# Helices against a proline-rich edge: redesigning a minibinder for AaxB

The surface covered here is a mostly nonpolar patch of loop, strand and short helix, edged with acidic side chains. It belongs to the pyruvoyl-dependent arginine decarboxylase AaxB, a bacterial enzyme that converts arginine to agmatine. The binder is a 92-residue helical minibinder. Nobody has measured binding here: structures and outcomes alike are computed by a structure prediction model.

Target sequence: MVIKTPTRFFLASGSAEGFSLLNAFDGALLASGVGDTNLVKMSSILPPGCKEIVAPPVPMPQGALVPVAYASLWSDVSGEVLSAAVAIGIPKDENRAGLIMEYAARTEEGIVVGQVKKMVEKGMEIRNRAIKEILSISTSHKVGTIGAVFAGVVLWE

Starting binder sequence: MSQKDFLEELAERYGGLNLDSPEGQAAFIREVDRELARRGLTEEQRAAAVDALDQLFDYSDAMAEQEGGWTARIPAQFVSRAAYALDRIASR

Predicted structure:
């Protein structure tokens, strides 16, 4: 099936504890506002001219196939700090695609955000593509029993 | 104090129940606007922030309707995206 190229995006993040590792991840999706949808993992390309929205104008239908570029991490190690971030390099030339990078690690949020922004800078440098701005969202979570973090760029039509 | 920390403290003060009403949402927005004014944001930045918060509340209400109420996860997603939106507005 050919999926129509998205024209809008928004950023989302969240974390949760869960009964199992997958339950924690499911909870992180719910806390990110993308729960009850099926995520289709996208690699790293923001379509040219894709416009940021604050939120979808209508609720995402349950079970919808939602394209998302995301980072996630799960752990059952009590006390461990999990962080996830995404960043978008918006090109100065709107006719060019933007670049999405994702990073998650067992460390503090600032390190993960710094790394993912640097990944965007390097990827745009390789493309010889001037950056208008870098957008980023992140979350951090200290594991109680079983925890997960999620950060994503949700592509929307 | 970060905008995310401020928003989390404010959301706790109002509780999830007050955020599920138009009156509670309006009060929340006024408190954020007051804090942004204290931090020196322009009228234009503050208007953009109020508009973004209004849109996020509308979306949160729509999600809550589908989920049968304002569960703990509804305020969590609201705060996360509000913090992002406010940072975006304040940094430019």
């Amino acid at each position: 099936m050919v999926i129509k190229t998205p024209t809008r995006f928004f950023l989302a993040s969240g974390s949760a504890e869960g009964f199992s590792l997958l339950n924690a991840f499911d909870g992180a999706l719910l806390a990110s506002g993308v729960g009850d949808t099926n995520l289709v993992k996208m690699s790293s390309i923001l379509p040219p001219g894709c416009k940021e929205i604050v939120a979808p104008p209508v609720p995402m239908p349950q079970g919808a196939l939602v394209p998302v570029a995301y980072a996630s991490l799960w752990s059952d190690v009590s006390g461990e700090v999990l962080s996830a971030a995404v960043a978008i390099g918006i090109p100065k030339d709107e006719n060019r695609a933007g670049l999405i990078m994702e990073y998650a690690a067992r460390t503090e949020e600032g390190i993960v955000v710094g790394q993912v922004k640097k990944m965007v800078e390097k990827g745009m440098e390789i493309r010889n593509r001037a950056i208008k701005e870098i957008l980023s969202i992140s979350t951090s979570h200290k594991v109680g029993t079983i925890g997960a973090v999620f950060a994503g760029v949700v592509l929307w039509e | 104090m970060s905008q995310k920390d401020f928003l989390e403290e404010l959301a706790e003060r109002y509780g999830g129940l007050n955020l599920d009403s138009p009156e509670g949402q309006a009060a929340f927005i006024r408190e954020v606007d007051r804090e942004l004014a204290r931090r020196g944001l322009t009228e234009e930045q503050r208007a953009a922030a109020v508009d973004a918060l209004d849109q996020l509340f509308d979306y949160s209400d729509a999600m809550a309707e589908q989920e049968g109420g304002w569960t703990a996860r509804i305020p969590a997603q609201f705060v996360s995206r509000a913090a992002y939106a406010l940072d975006r507005i304040a940094s430019r």

On the target, V54, A55, P56, V58, P59 and M60 form a greasy loop beside G33. F10, L11 and A12 lie on a strand, L30 and A31 on a helix, and E52, E133 and D36 supply negative charge. The binder meets this surface with its helices 3 and 4. Each variant below is compared with the baseline, the best design so far.

## 1. Q66->E, Q77->I, Y84->F, R88->E

In the starting binder, Q66 lightly touches target P59, M60 and Q62. Q77 lies against S32 and G33 and shares a backbone-to-backbone H-bond with A31. Y84 contacts L11, E52, S136 and I137 and H-bonds to E52, while R88 forms salt bridges with E52 and E133.

Mutant Q66->E, Q77->I, Y84->F, R88->E: target binding is predicted to be strongly diminished, and the baseline stands. The model finds no reliable placement, so new contacts can't be read. A likely contributor is R88->E, which sets negative charge against two target glutamates.

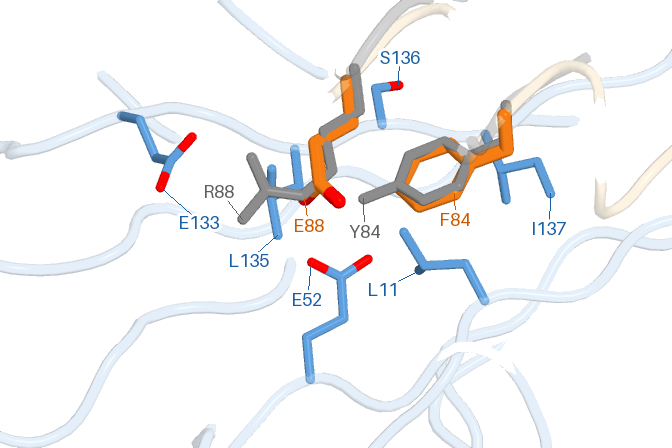
Close-up of Y84->F and R88->E near target L11, E52, E133 and I137, with old side chains gray, new ones orange and target residues blue. Throughout, dashed lines are the polar contacts of just the one model drawn; the text follows the consensus of the predictions, so the two can differ.

## 2. L56->P, R73->W, A76->P

Binder L56, on helix 3, sits against target V54. On helix 4, R73 covers L30 and A31, and A76 just grazes A31.

L56->P, R73->W and A76->P may render the binder much less potent at binding the target than the baseline, by the model's estimate; the baseline is kept. No trustworthy interface emerges. Proline tends to disrupt helices, and two of these mutations put one into a contact helix, which probably matters.

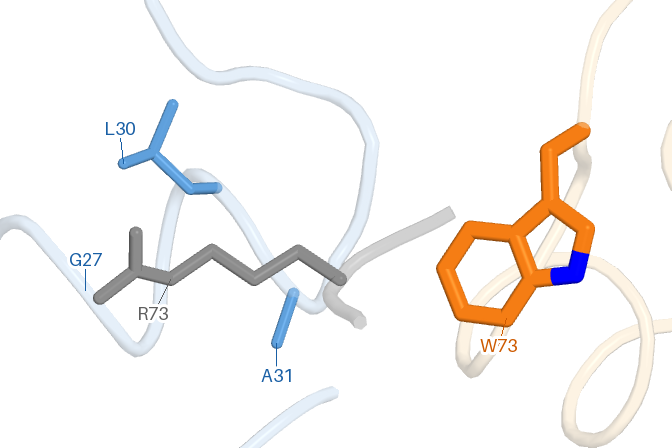
Close-up of R73->W near target G27, L30 and A31, with the variant laid onto the earlier design's pose.

## 3. E65->R, Q66->N, Q77->V, R81->W

Binder E65 has no steady target contact, and Q66 only skims P59, M60 and Q62. Q77 has the A31 backbone H-bond and the S32 and G33 contacts. R81 rests on F10 and A12.

Were the binder to take on these four mutations, the predicted result would be an improvement in binding. All four enter the baseline. W81 now covers target F10, G33, A55 and P56 and H-bonds to the backbone of S32. V77 touches A31 and G33, N66 only P59. Y59 reaches V58 and P59, and M63 reaches P59. In exchange, Y59 loses its H-bond to the G33 backbone, S80 its H-bond to S13, and R73 its contact with A31. The broad aromatic surface of W81 plausibly suits this nonpolar patch, though the mutations were not separated.

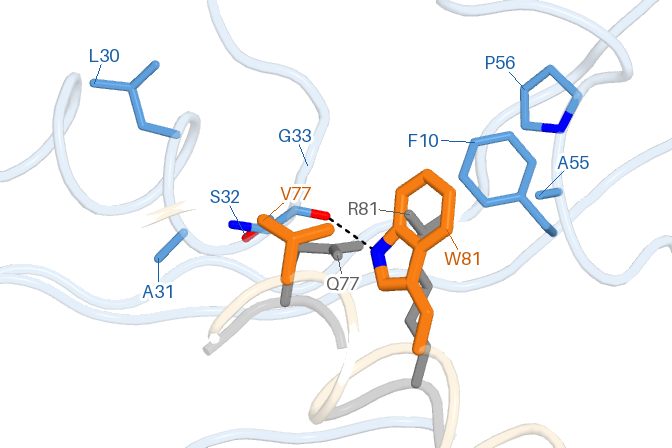
Close-up of R81->W and Q77->V near target F10, A31, S32, G33, A55 and P56.

## 4. L56->R, Y59->F, M63->V

In the baseline, binder L56 contacts target V54, Y59 lies across A55, P56, V58 and P59, and M63 meets P59.

If the binder undergoes L56->R, Y59->F and M63->V, its complex with the target is expected to form far less readily. The baseline is unchanged, and the modelled pose is too uncertain to interpret. One plausible cost is the charge that L56->R brings to nonpolar V54.

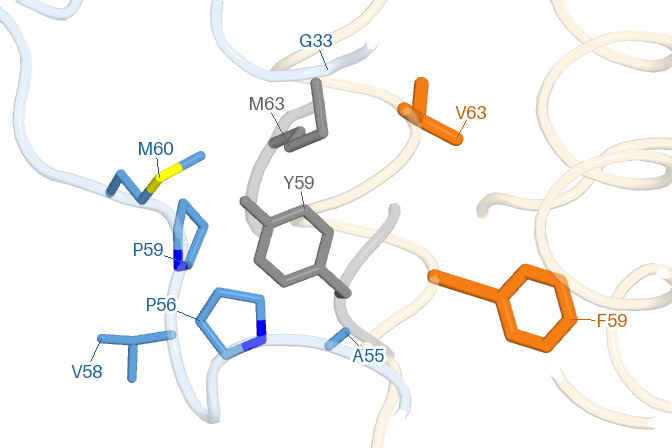
Close-up of Y59->F and M63->V near target A55, P56, V58 and P59, with the variant laid onto the earlier design's pose.

## 5. Q55->R, L56->V, Y59->F

Binder Q55 makes slight contact with target V54, which L56 covers more firmly. Y59 spans A55, P56, V58 and P59.

With Q55->R, L56->V and Y59->F, the binder may well bind the target much less avidly, the model predicts. The baseline carries on as it was. No dependable contacts are available for the new side chains. Valine is smaller than leucine and may cover V54 less well, but that alone hardly explains so large a drop.

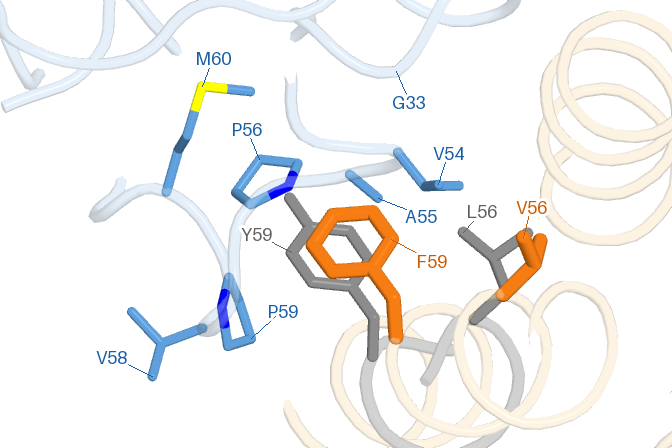
Close-up of Y59->F and L56->V near target V54, A55, P56, V58 and P59.

## 6. E35->Q, A49->F, W81->R, Y84->H

Binder E35 and A49 have no steady target contact. W81 covers F10, G33, A55 and P56 and H-bonds to the S32 backbone. Y84 touches L11 and I137 and H-bonds to E52.

E35->Q, A49->F, W81->R and Y84->H in the binder, when compared with the baseline, produce much looser predicted binding, so none is kept. R81 retains F10 and the S32 backbone H-bond but loses G33, A55 and P56. H84 keeps L11 and the E52 H-bond but not I137. V77 gains S32, while Y59 loses V58 and P59, and M63 loses P59. Giving up tryptophan's aromatic surface is a reasonable partial explanation.

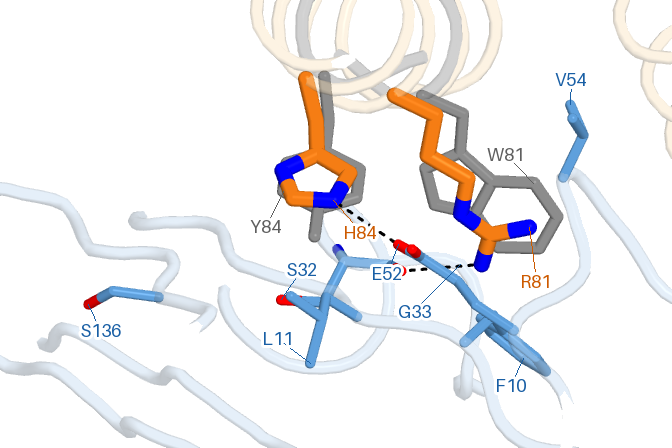
Close-up of W81->R and Y84->H near target F10, L11, S32, G33 and E52.

## 7. Y59->F, A62->Y, R88->Q

Binder Y59 contacts A55, P56, V58 and P59 on the target, and A62 sits against P59. R88 touches E52 and L135 and makes salt bridges with E52 and E133.

Mutant Y59->F, A62->Y, R88->Q: target binding is sharply diminished in the prediction, and the baseline remains. The model no longer settles on a credible pose. Glutamine is uncharged and can't replace arginine's salt bridges, a probable part of the loss.

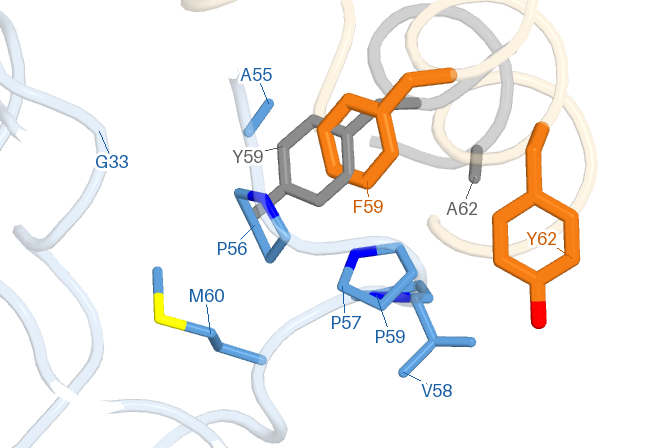
Close-up of Y59->F and A62->Y near target A55, P56, V58, P59 and M60.

## 8. R34->E, M63->V, A72->S

Only one of these binder positions meets the target: M63, against P59. R34 on helix 2 and A72 on helix 4 have no steady contact.

R34->E, M63->V and A72->S may render the binder more potent at binding the target than the baseline, according to the model. All three are carried forward. V63 still touches P59, and E34 and S72 remain out of contact, so the interface doesn't explain the gain.

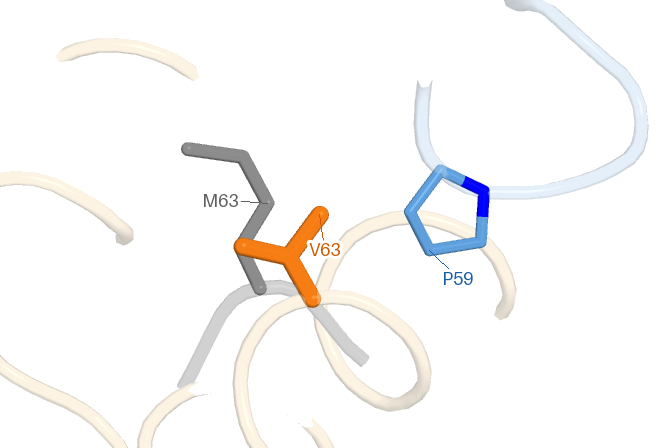
Close-up of M63->V near target P59.

## 9. Q3->T, Y14->L, P75->I

Binder Q3 and Y14 lie on helix 1 and P75 on helix 4, none in steady contact with the target.

Were the binder to take on Q3->T, Y14->L and P75->I, the result would be a predicted improvement in binding. The three join the baseline. The new side chains also stay clear of the target, so any benefit is indirect. Removing a proline from a helix may steady the fold, but nothing here isolates that effect.

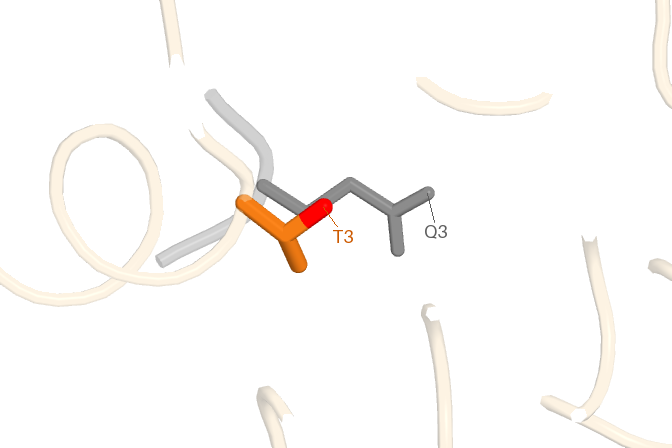
Close-up of Q3->T, where no target residue is close enough to be drawn.

## 10. L56->I, V63->N, R73->L

Binder L56 contacts target V54, V63 contacts P59, and R73 contacts L30.

If the binder undergoes L56->I, V63->N and R73->L, its complex with the target is predicted to form less readily. The baseline is retained. I56, N63 and L73 all keep their predecessors' contacts, so the contacts don't account for the loss. Polar asparagine beside a proline is one possible weakness.

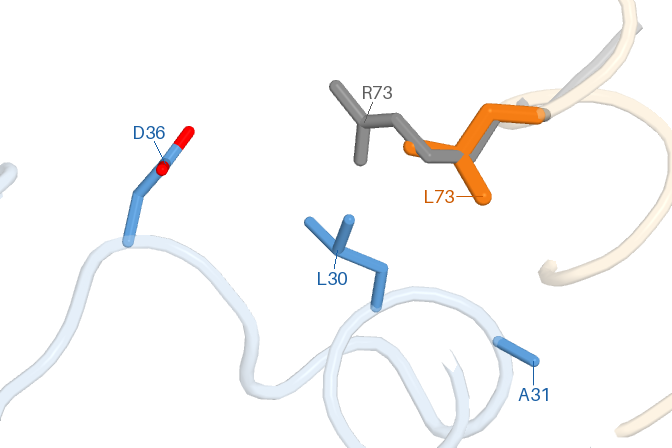
Close-up of R73->L near target L30, A31 and D36.

## 11. Q55->I, V63->Q, Y84->Q

Binder Q55 rests on target V54 and V63 on P59. Y84 touches L11 and I137 and H-bonds to E52.

With Q55->I, V63->Q and Y84->Q, the binder may well bind the target less avidly, on the model's prediction, and the baseline holds. I55 still meets V54, but Q63 has only a faint contact with P59. Q84 keeps L11 and I137 without the H-bond to E52, and that missing polar contact probably contributes.

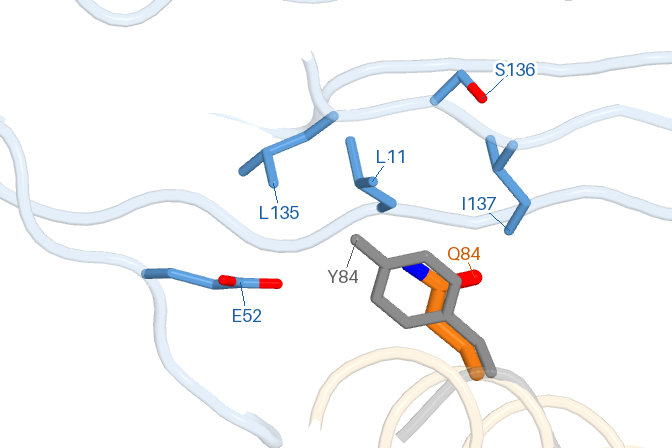
Close-up of Y84->Q near target L11, E52, L135, S136 and I137.

## 12. N18->M, R39->M, D58->R

Binder N18 is in a loop, R39 on helix 2 and D58 on helix 3. None has a steady target contact.

N18->M, R39->M and D58->R in the binder, when compared with the baseline, produce roughly equivalent predicted binding. They are not carried forward. The replacements make no steady contact either, which fits the small effect.

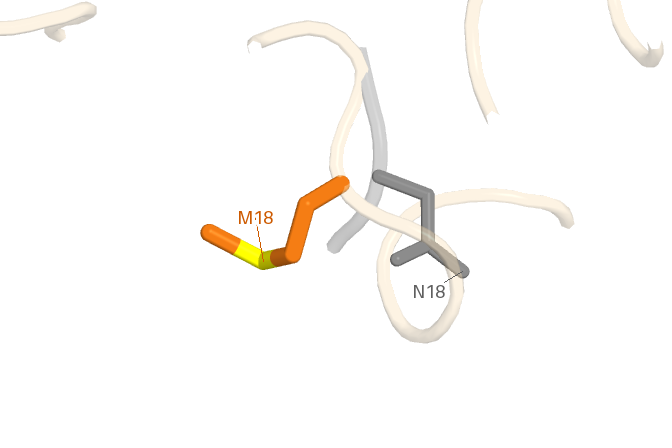
Close-up of N18->M, with no target residue close enough to be drawn.

## 13. Q55->S, L56->Q, V77->L, Y84->M

Binder Q55 and L56 both contact target V54, and V77 touches G33. Y84 meets L11 and I137 and H-bonds to E52.

Mutant Q55->S, L56->Q, V77->L, Y84->M: target binding is predicted to be greatly diminished, leaving the baseline in place. The interface can't be modelled with confidence. Methionine can't replace tyrosine's H-bond to E52, one likely loss among several changes.

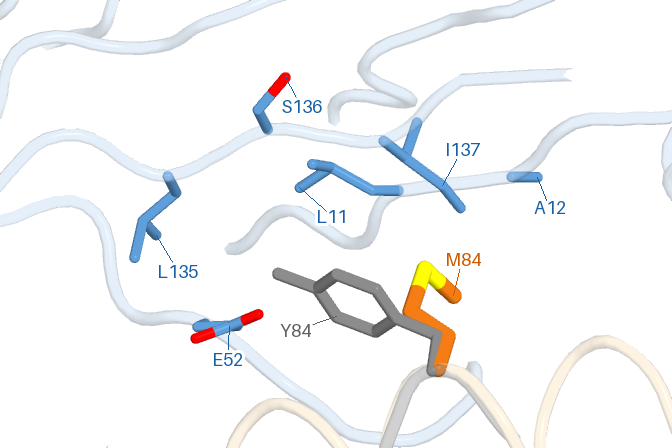
Close-up of Y84->M near target L11, E52, L135 and I137, with the variant laid onto the earlier design's pose.

## 14. Q55->D, Y59->L, Y84->K

Binder Q55 touches target V54. Y59 covers A55, P56, V58 and P59, and Y84 combines L11 and I137 contacts with an H-bond to E52.

Q55->D, Y59->L and Y84->K may render the binder far less potent at binding the target than the baseline, in the model's view; the baseline stays. D55 loses V54, and L59 loses A55. K84 touches I137 but H-bonds to the L11 backbone instead of E52. Nearby, A85 gains V54 while A52 loses it, W81 drops its S32 backbone H-bond, and R88 loses its packing against E52. Aspartate's charge is a poor match for nonpolar V54, perhaps part of the cause.

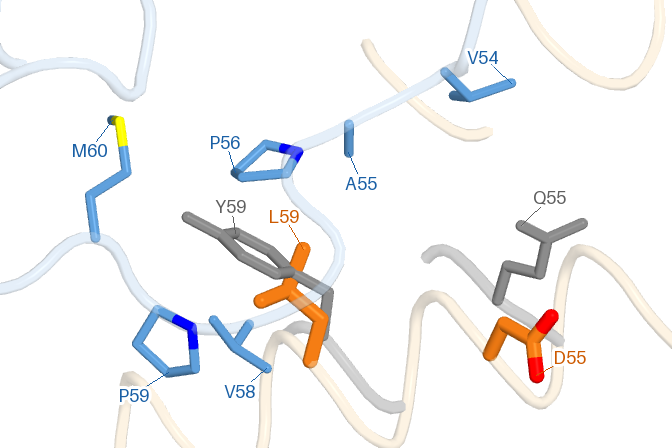
Close-up of Y59->L and Q55->D near target V54, A55, P56, V58 and P59.

## 15. S80->K, W81->F, D87->E

Binder S80 brushes target S13. W81 covers F10, G33, A55 and P56 and H-bonds to the S32 backbone. D87 has no steady contact.

Were the binder to take on S80->K, W81->F and D87->E, the predicted result would be a loss of binding, so the baseline is unchanged. K80 sits more firmly on S13, but F81 keeps only F10 and A55. Q55 also leaves V54, and R88 loses its packing against E52. Phenylalanine's smaller ring, with no H-bonding group, likely explains some of this.

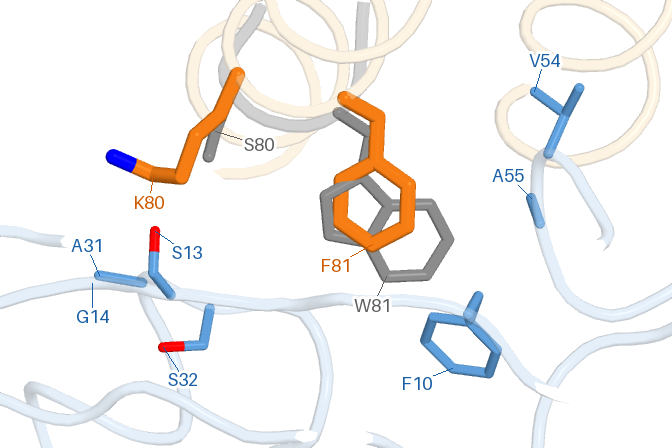
Close-up of W81->F and S80->K near target F10, S13, S32 and A55.

## 16. A52->R, V63->I, W81->E

Binder A52 sits against target V54 and V63 against P59. W81 has its F10, G33, A55 and P56 contacts and the S32 backbone H-bond.

If the binder undergoes A52->R, V63->I and W81->E, its complex with the target is predicted to form much less readily. The baseline persists, and no firm pose is returned. Two charged side chains now replace nonpolar ones facing a greasy surface, a plausible source of the damage.

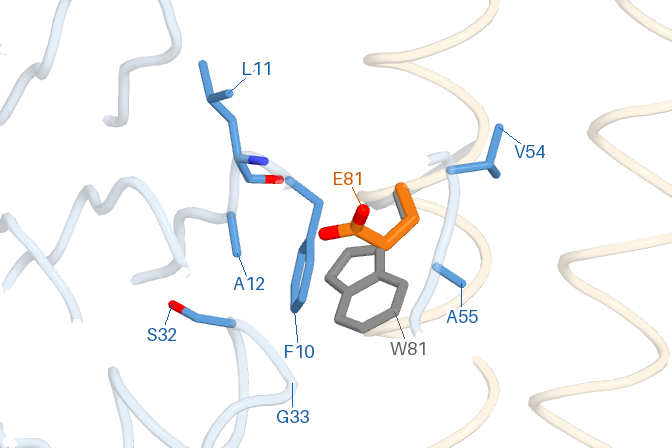
Close-up of W81->E near target F10, S32, G33 and A55, with the variant laid onto the earlier design's pose.

## 17. V77->I, W81->R, Y84->E

Binder V77 touches target G33. W81 spans F10, G33, A55 and P56 and H-bonds to the S32 backbone, while Y84 contacts L11 and I137 and H-bonds to E52.

With V77->I, W81->R and Y84->E, the binder may well bind the target far less avidly, the model suggests, and the baseline is kept. Its pose is too unsure to give new contacts. Y84->E puts a second negative charge near target E52, so repulsion is a fair inference.

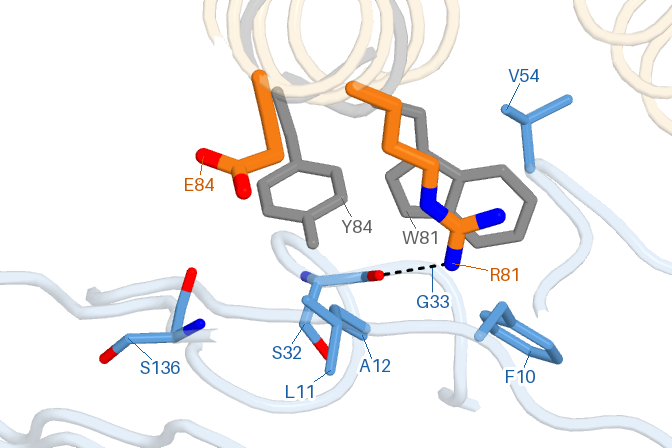
Close-up of W81->R and Y84->E near target F10, L11, S32, G33 and S136.

## 18. A52->P, N66->L, V77->A

Binder A52 rests on target V54, N66 lightly touches P59, and V77 contacts G33.

A52->P, N66->L and V77->A in the binder, when compared with the baseline, produce looser predicted binding, and the baseline stays. P52 scarcely meets V54, though L66 sits more firmly on P59. A77 loses G33 but shares a backbone-to-backbone H-bond with A31. R73 gains a salt bridge with D36, and S80 an H-bond to the S13 backbone. W81 trades its S32 backbone H-bond for one to L11, and R88 loses its packing against E52. These gains evidently don't compensate; proline's poor fit within a helix may be one reason.

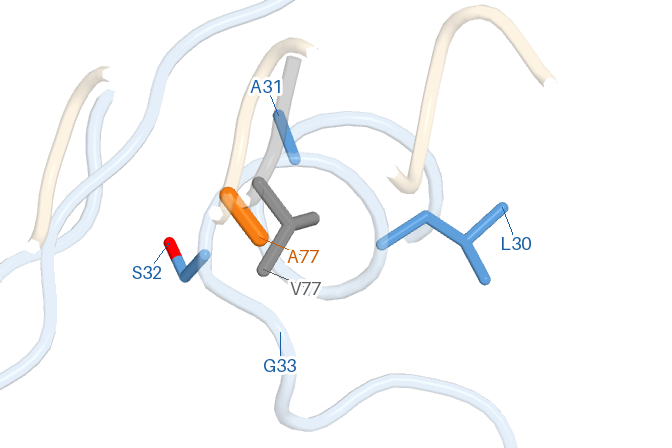
Close-up of V77->A near target L30, A31, S32 and G33.

## The best design

The baseline set by Q3->T, Y14->L and P75->I is the overall best. It also carries R34->E, M63->V, E65->R, Q66->N, A72->S, Q77->V and R81->W, and is predicted to bind far better than the starting binder.

Final binder sequence: MSTKDFLEELAERLGGLNLDSPEGQAAFIREVDEELARRGLTEEQRAAAVDALDQLFDYSDAVARNEGGWTSRIIAVFVSWAAYALDRIASR

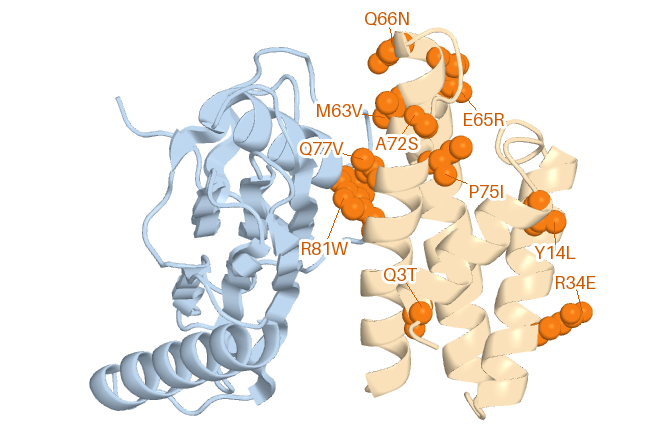
The whole final complex, with the target pale blue, the binder pale orange and the side chains that differ from the start shown as orange spheres.

## What this target wants from a binder

The predictions favor a nonpolar helix 3 against the target's V54-to-P59 loop. Position 56 wants leucine: every replacement came in a losing variant, with isoleucine in a milder one. Position 59 favors tyrosine over phenylalanine or leucine, although the contacts don't show why the hydroxyl matters. Small alanines suit 52 and 62, and valine serves at 63, where polar replacements appeared only in losing variants.

On helix 4, tryptophan is the favored residue at 81, spanning F10, G33, A55 and P56; arginine, phenylalanine and glutamate all accompanied losses there. Position 84 wants tyrosine, which pairs nonpolar contact with an H-bond to E52. Position 88 wants arginine's positive charge facing E52 and E133. Valine at 77 arrived with a gain, while isoleucine, leucine and alanine did not.

The things to avoid are negative charge near those glutamates, charged side chains against V54 and the greasy loop, and new prolines in the contact helices. Positions away from the interface still matter, since one predicted gain came entirely from them. Because mutations were always tested in groups, each of these preferences is a lead to test singly, not a settled rule.